The target is eukaryotic translation initiation factor 5A.

Target sequence: MADDAQHEHTFESADAGASTTYPMQCSALRKNGFVVIKNRPCKIVEMSTSKTGKHGHAKVHLVAIDIFTAKKLEELCPSTHNMDVPNVRRQEYQLLDVTDDGFLSLMSDDGSTKDDVKLPDGEVGDKISKLFTEDGKDTNVIVLTAMGEEAAIDAKEAPKTG

Starting minibinder: GKRIRLIVDKGKEAIVLLDGKVQVRIKAPPPESEEEKEKLFNKLRRKAILVLLKNGLDPKAINALVEELYKKEPGGTTEEEVEVEPLPESQ

The two are predicted to dock like this:
Amino acid sequence: MADDAQHEHTFESADAGASTTYPMQCSALRKNGFVVIKNRPCKIVEMSTSKTGKHGHAKVHLVAIDIFTAKKLEELCPSTHNMDVPNVRRQEYQLLDVTDDGFLSLMSDDGSTKDDVKLPDGEVGDKISKLFTEDGKDTNVIVLTAMGEEAAIDAKEAPKTG
Amino acid sequence: GKRIRLIVDKGKEAIVLLDGKVQVRIKAPPPESEEEKEKLFNKLRRKAILVLLKNGLDPKAINALVEELYKKEPGGTTEEEVEVEPLPESQ
């Protein structure tokens, strides 16, 4: 039986990398775009191009920030080579609860719930705890997903009163 | 239809029930200020919303229900209850 042949989606092969990243020529990358450096999803903050020597192969110097850890990463790439670009999703949720096990109960605008995001360690988690648990404020949480990693990366007081 | 009930037992706890079954208990020592009372009732509101959403129910009535409960002065146990509707269908 021709498995999934009638679907035309090659979706079963996408999980090998195509669903989480896609290739882009280094020269096509732009500031504020995304790139994979050292297997990390990063946002480009600086780019420069140079030629080396008389035979001048253009090189692109990338300076980027890991979107989850905020660590700075750099890469030097020949302009004609491919780099991987992560598919990054950003979603904002209303926070309804922080469980005793350290997870966030999140609600999207359509009323659906998401329960599998962990309260992060560090500054973001401290901000959530301050806004939501200590101050009792209605709180929105910003969640990023990239390359199989998902984390709350920011929180803010919700603009609406209940 | 389904019914949600909110109970505040002064000095002990606040409880959310759905169709008579306890869903959430919140420790509720006597509030020492209006701010502490408001925090308790906002927590109760958010927990009740979560209970309804997890059960596919529309939480739109919760704000009014909590406001009515907030107005009651506790001489022991206070409560409010309302019938709730399923969440609206998409499209």
């Amino acid at each position: 039986m021709a498995d999934d042949a009638q679907h035309e989606h090659t979706f079963e092969s996408a999980d090998a990398g195509a669903s989480t990243t896609y290739p882009m020529q280094c020269s096509a990358l732009r500031k504020n775009g995304f790139v994979v450096i050292k297997n990390r999803p990063c946002k480009i903050v600086e780019m420069s191009t140079s030629k080396t020597g008389k035979h001048g192969h253009a090189k692109v110097h990338l300076v980027a920030i890991d979107i989850f850890t905020a660590k700075k990463l750099e890469e030097l790439c020949p302009s004609t080579h491919n780099m991987d670009v992560p598919n990054v999703r950003r979603q904002e949720y209303q926070l309804l609860d922080v469980t005793d096990d350290g997870f966030l109960s999140l609600m999207s605008d359509d009323g659906s719930t998401k329960d599998d995001v962990k309260l992060p360690d560090g500054e973001v988690g401290d901000k959530i705890s301050k806004l939501f648990t200590e101050d009792g404020k209605d709180t929105n949480v910003i969640v990023l997903t990239a390359m199989g990693e998902e984390a709350a990366i920011d929180a803010k007081e919700a603009p609406k009163t209940g | 239809g389904k019914r949600i009930r909110l109970i505040v037992d002064k000095g002990k706890e606040a409880i959310v029930l759905l169709d008579g079954k306890v869903q959430v208990r919140i420790k509720a020592p006597p509030p020492e200020s209006e701010e502490e009372k408001e925090k308790l009732f906002n927590k109760l509101r958010r927990k009740a919303i979560l209970v309804l959403l997890k059960n596919g129910l529309d939480p739109k009535a919760i704000n009014a229900l909590v406001e009515e409960l907030y107005k009651k002065e506790p001489g022991g146990t206070t409560e409010e209850e309302v019938e709730v509707e399923p969440l609206p269908e998409s499209q």

All structures and binding outcomes here are computed predictions, and none has been measured.

The first trial is Lys47→Tyr/Leu50→His, and the predicted takeaway is that binding deteriorates. Both positions sit on the binder's first helix, where aromatic rings replace a positive charge and a hydrophobic side chain. Neither design settles convincingly on the target, so contacts cannot explain the difference. The starting design remains the reference, the best so far.

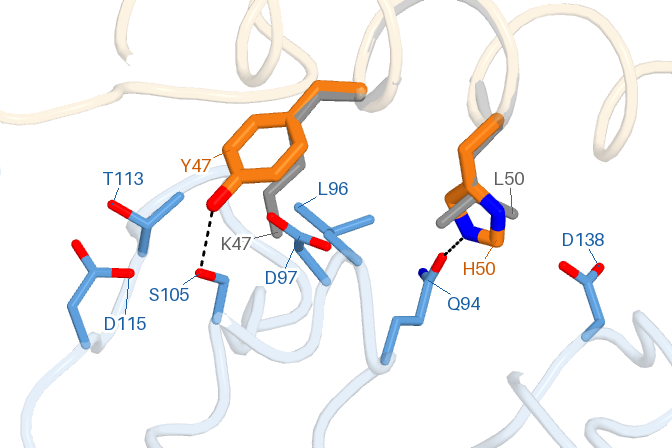
Lys47→Tyr/Leu50→His near the target's Leu96, Asp97 and Ser105, with old side chains in gray, new ones in orange and target residues in blue. In every panel, a dashed line is a polar contact in that particular model; the text follows the consensus of the predictions, so the two can differ.

With Lys39→Tyr/Lys47→Arg/Leu50→Arg/Lys54→Ala, the binder is expected to hold the target less tightly. These substitutions rearrange the positive charges along the first helix and remove a leucine. Again there is no reliable placement to interpret, and none is kept.

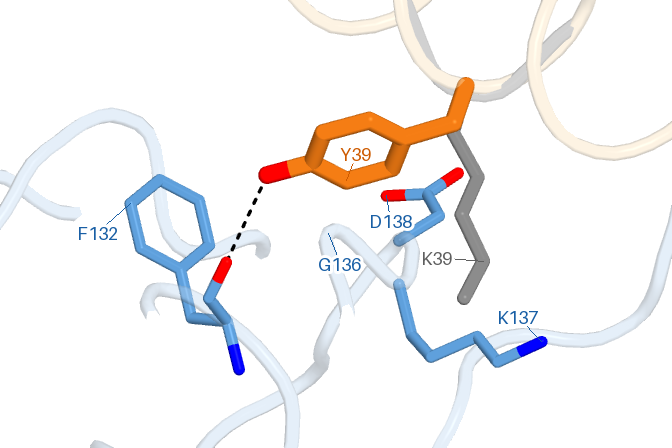
Lys39→Tyr near the target's Phe132, Gly136 and Lys137.

Arg46→Gln is predicted to enhance affinity. A defined complex now appears, in which this first-helix glutamine rests against the target's Phe132 and hydrogen-bonds to its Asp138. Glutamine plausibly suits the spot because its methylene groups can lie against an aromatic ring while its amide reaches a carboxylate. This variant becomes the reference.

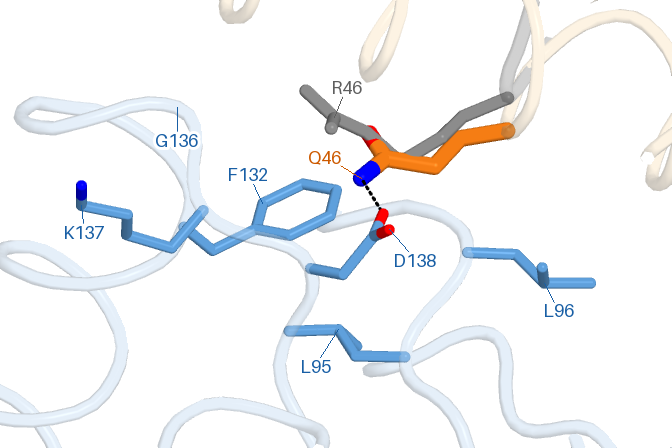
Arg46→Gln beside the target's Phe132 and Asp138.

For Gln46→Arg/Asp58→Asn/Leu65→Ile/Pro74→Lys, the model estimates diminished binding. The binder's position becomes uncertain again. Only Gln46 had a steady hold on the target, while the other three sit in loops or the second helix. Undoing the previous substitution is the obvious suspect, though it is not tested alone here. The reference stays.

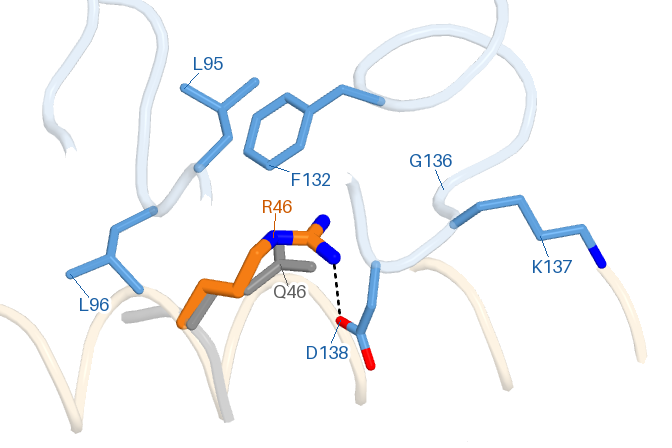
Gln46→Arg with the target's Leu96, Phe132 and Asp138.

Asn42→Glu/Pro59→Glu makes predicted binding much weaker. In the reference, Asn42 on the first helix hydrogen-bonds to the backbone of the target's Gly136, and Pro59, in a loop, grazes the target's Met107. The variant has no dependable docking position and is dropped. Adding negative charges opposite an aspartate-rich surface may be the trouble, as may losing the amide or the rigid proline.

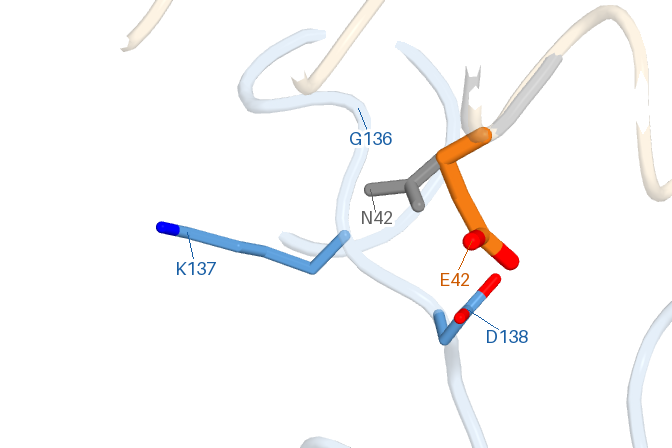
Asn42→Glu near the target's Gly136, Lys137 and Asp138.

The predicted effect of Leu53→Ala/Tyr70→Arg is stronger binding. Leu53, on the first helix, pressed against the target's Met107 and Thr113, whereas alanine only brushes those residues and Gly111. Position 70, on the second helix, has no lasting contact either way.

The gains appear elsewhere. The binder's Lys54 forms a salt bridge with the target's Asp115, and its Pro59 and Leu87 settle against Met107 and Gly111, respectively. A smaller side chain at 53 may let the helix seat better, although Arg70 could also contribute. Both substitutions carry forward.

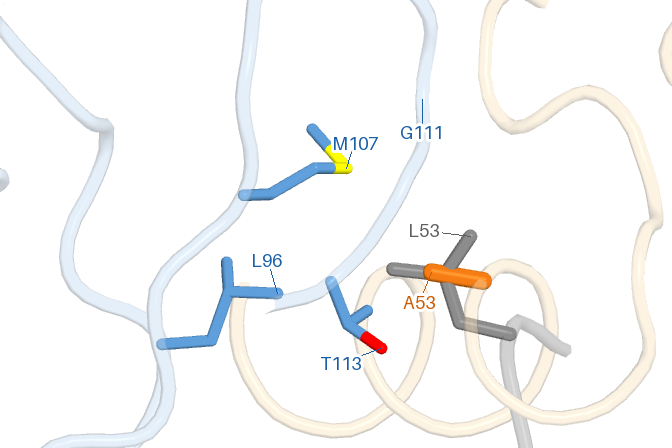
Leu53→Ala facing the target's Met107, Gly111 and Thr113.

Next is Leu50→Ala, and here the forecast is that binding deteriorates sharply. Leu50 lies against Leu96 on a target strand, and with alanine the complex is no longer well defined. A methyl group is probably too short to maintain that hydrophobic contact, so the leucine stays.

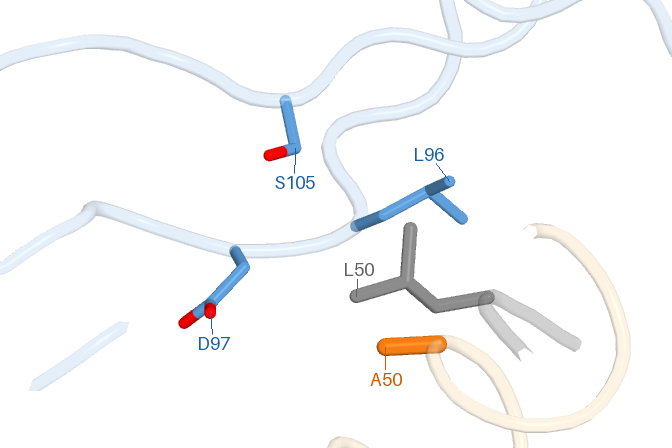
Leu50→Ala opposite the target's Leu96, Asp97 and Ser105.

With Lys39→Leu/Leu87→Met, the modelled binder grips the target far less well. Lys39 donated a hydrogen bond to the backbone of the target's Glu134 and lay along Asp135 and Gly136. Leucine, whose side chain has no donor, keeps only the Gly136 contact. In the binder's tail, Met87 meets Gly111 just as Leu87 did. That points toward position 39 without proving it, and both substitutions are discarded.

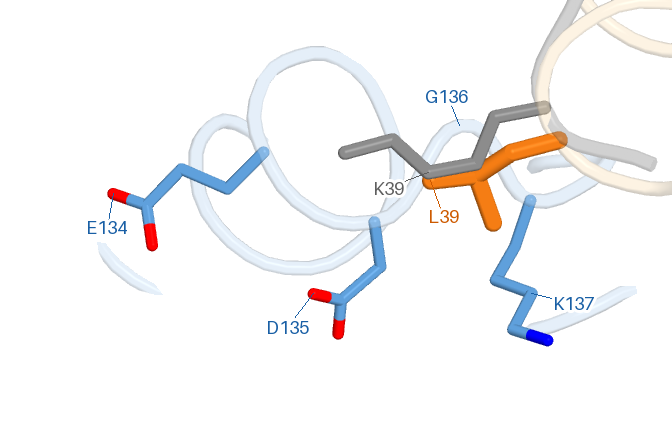
Lys39→Leu beside the target's Glu134, Asp135 and Gly136.

Arg45→Ala/Asn63→Ser is predicted to lower affinity greatly. Arg45 reaches from the first helix to form a salt bridge with the target's Asp138, while Asn63, on the second helix, makes no consistent contact. The variant cannot be placed with confidence, most plausibly because alanine removes that charge pair. The reference is unchanged.

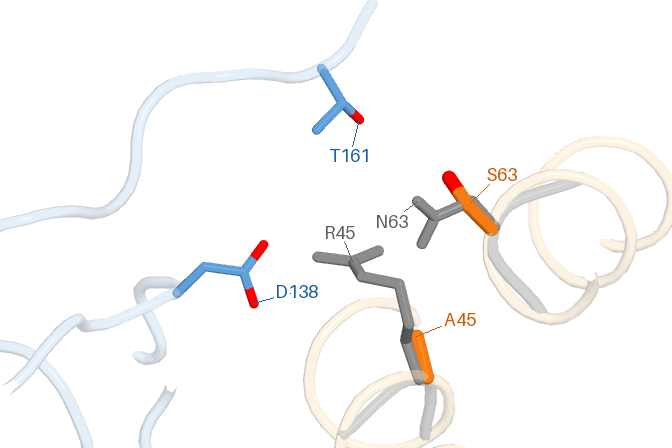
Arg45→Ala/Asn63→Ser with the target's Asp138 and Thr161.

The model estimates that Gln46→Arg/Ala61→His/Thr78→Val/Glu89→Ser boosts binding. Arg46 keeps glutamine's contact with the target's Phe132, adds one with Leu96 and turns the hydrogen bond to Asp138 into a salt bridge. The other three positions, in the second helix, a strand and the tail, stay clear of steady contact. The binder's Leu50 also picks up the target's Ser105, while the Asn42 hydrogen bond and the Pro59 packing disappear.

Arginine at 46 accompanied poorer predictions earlier, so its value seems to depend on the rest of the binder, perhaps on how the helix now sits. All four substitutions enter the reference, with the credit undivided.

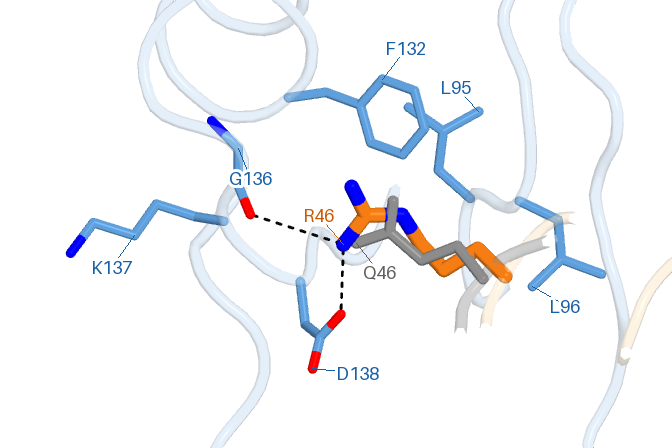
Gln46→Arg among the target's Leu96, Phe132 and Asp138.

Asp58→Ser/Leu87→Ser makes computed binding stronger. Position 58 lies in a loop and engages nothing steadily before or after. Ser87 gives up leucine's packing on the target's Gly111 and only skims Asp110, while the binder's Lys47 gains packing against the target's Asp97. Removing a negative charge may help near this acidic surface, but the contacts offer no clear explanation. This pair is adopted.

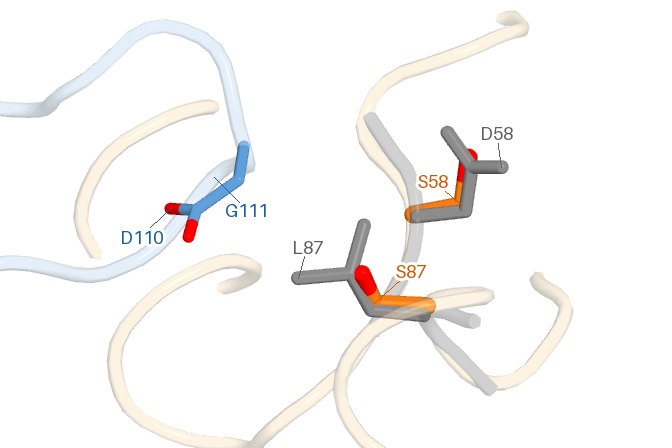
Asp58→Ser/Leu87→Ser with the target's Asp110 and Gly111.

The expected effect of Arg46→Asp/Lys47→Phe/Leu50→Ala/Ala53→Leu is much weaker binding. The variant has no trustworthy pose, and there are several possible reasons. Asp46 brings a like charge toward the target's Asp138, Phe47 cannot keep lysine's salt bridge to Asp97, and Ala50 shortens the side chain that covered Leu96 and Ser105. Bulk also returns at 53. The set is rejected.

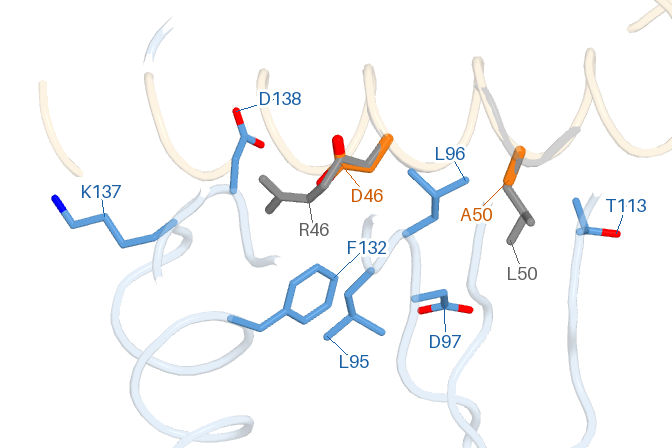
Arg46→Asp/Leu50→Ala near the target's Leu96, Phe132 and Asp138.

For Leu50→Ala alone, now in the current reference, the predicted verdict is a steep decline in binding. The binder again lacks a settled position once leucine's packing on the target's Leu96 and Ser105 is removed. The intervening improvements apparently cannot compensate, and Leu50 is retained.

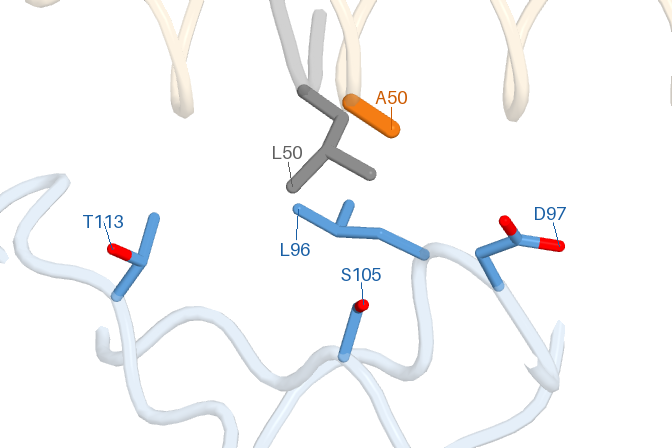
Leu50→Ala facing the target's Leu96, Ser105 and Thr113.

With Leu50→His, the binder is expected to bind far less tightly. Histidine has roughly leucine's bulk, yet it too leaves the docking uncertain. Its flat, polar ring is presumably a poor partner for the target's Leu96, which suggests that size alone is not enough. The reference stands.

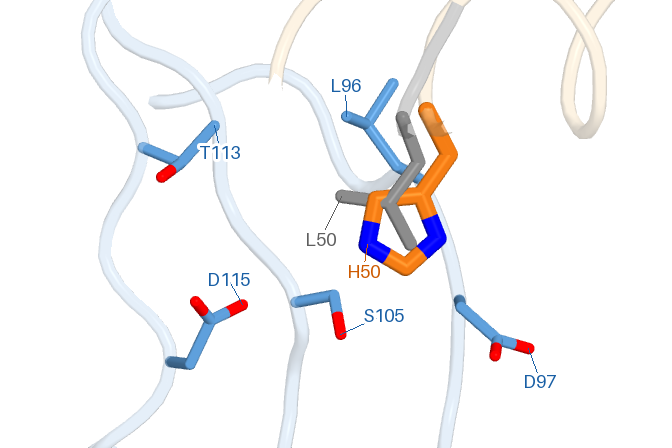
Leu50→His facing the target's Leu96, Asp97 and Ser105.

Arg45→His/Lys47→Tyr comes out as strongly affinity-lowering in the prediction. The original residues form salt bridges with the target's Asp138 and Asp97, respectively. Histidine is shorter than arginine and mostly neutral, and tyrosine is uncharged, so neither is a good stand-in. No clear binding arrangement survives, and the pair is set aside.

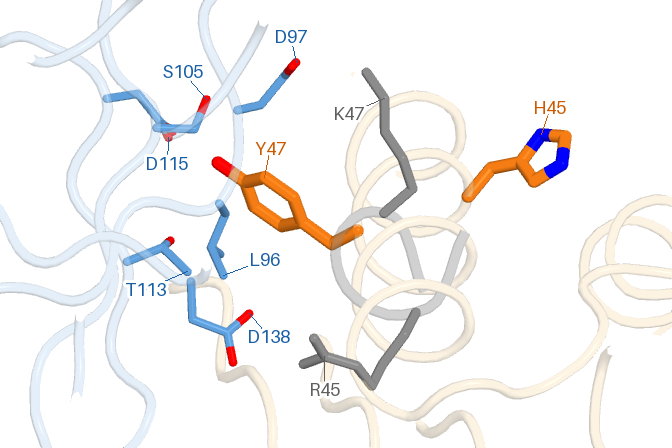
Arg45→His/Lys47→Tyr with the target's Asp97 and Asp138.

The model estimates that Arg46→Val/Ile49→Val/Leu50→Met/Lys54→Ser greatly diminishes binding. Val46 and Ser54 cannot form the salt bridges to the target's Asp138 and Asp115. Val49 trims an isoleucine that nestled against the target's Leu96 and Met107, and Met50 swaps a branched side chain for a more flexible one. The complex becomes ill defined and the variant is dropped, though this says little about the two conservative swaps individually.

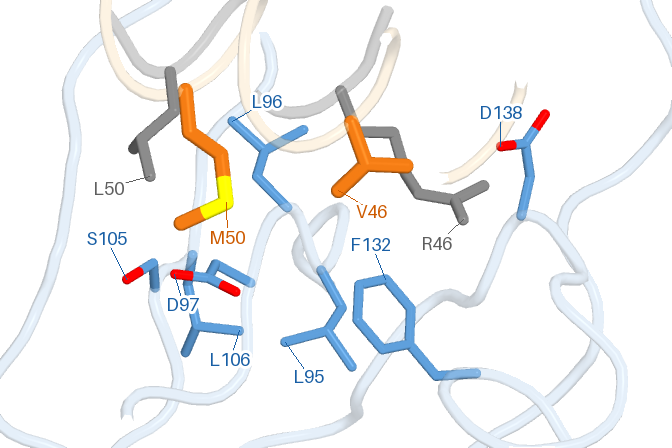
Arg46→Val/Leu50→Met near the target's Leu96, Ser105 and Phe132.

Leu50→Asn/Ala53→Leu makes modelled binding far weaker. Asparagine puts a polar amide where leucine met the target's Leu96, and Leu53 adds volume beside Met107 and Thr113. The binder finds no convincing fit, so neither is kept. Since an earlier reference docked with Leu53, position 50 is the likelier cause.

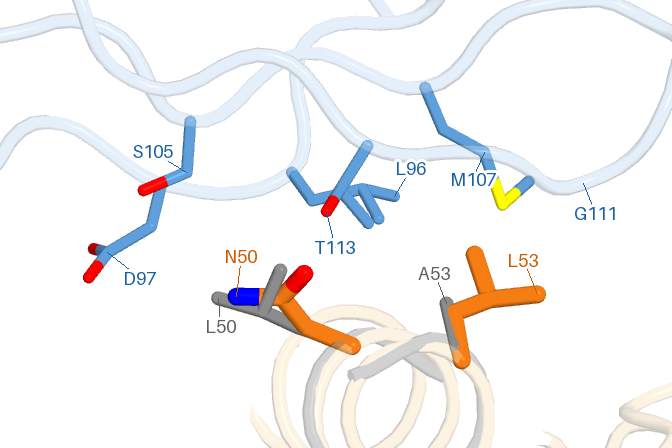
Leu50→Asn/Ala53→Leu opposite the target's Leu96, Met107 and Thr113.

The predicted effect of Arg45→Asn is that binding gets much weaker. The salt bridge to the target's Asp138 vanishes, and the short, neutral asparagine finds no stable partner. This single substitution shows that position 45 matters by itself, and it fits the results with alanine and histidine. Arginine's reach and charge both seem useful, and it stays.

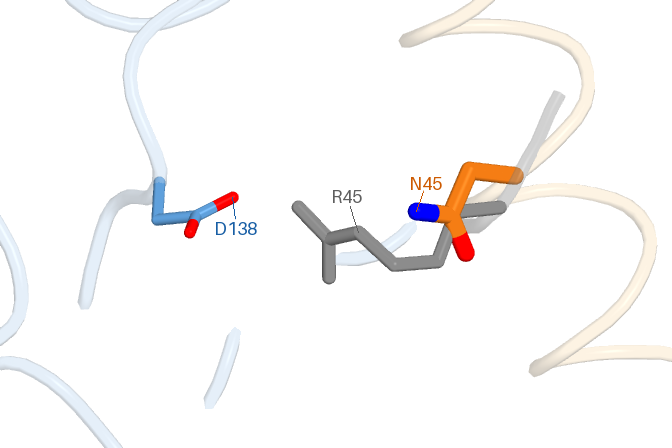
Arg45→Asn near the target's Asp138.

The best design overall is the reference established by Asp58→Ser/Leu87→Ser. It has a confidently modelled interface and is predicted to bind far better than the starting design.

Final sequence: GKRIRLIVDKGKEAIVLLDGKVQVRIKAPPPESEEEKEKLFNKLRRKAILVLAKNGLSPKHINALVEELRKKEPGGTVEEEVEVEPSPSSQ

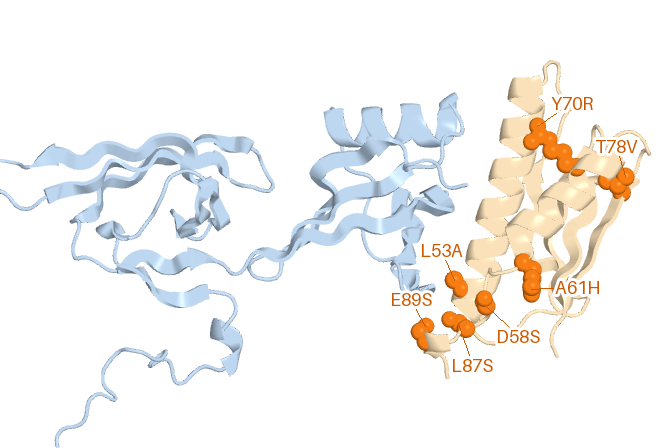
The final complex, with the target in pale blue, the binder in pale orange and side chains that differ from the start as orange spheres.

For this target, the predictions favor a helix that presents a hydrophobic center ringed by long, positively charged side chains. The binder's Ile49 and Leu50 form that center, covering the target's Leu96 along with Met107 and Ser105. Leucine is the best-supported choice at 50, where both a smaller and a more polar side chain fail on their own. Alanine at 53 accompanies the better designs, though it was never tested alone.

Around the center, the binder's Arg45 and Arg46 pair with the target's Asp138, Lys47 with Asp97, and Lys54 with Asp115. The evidence is firmest for Arg45. Position 46 appears to need a long side chain that can lie on the target's Phe132 and end in a hydrogen-bond donor, with glutamine or arginine serving according to context. At the edges, the binder's Lys39 and Ser89 hydrogen-bond to the target's backbone at Glu134 and Asp110, respectively. The predictions argue against shrinking Leu50 or making it polar, shortening or neutralizing Arg45 and, more tentatively, stripping the helix's lysines or adding acidic residues to the binding face.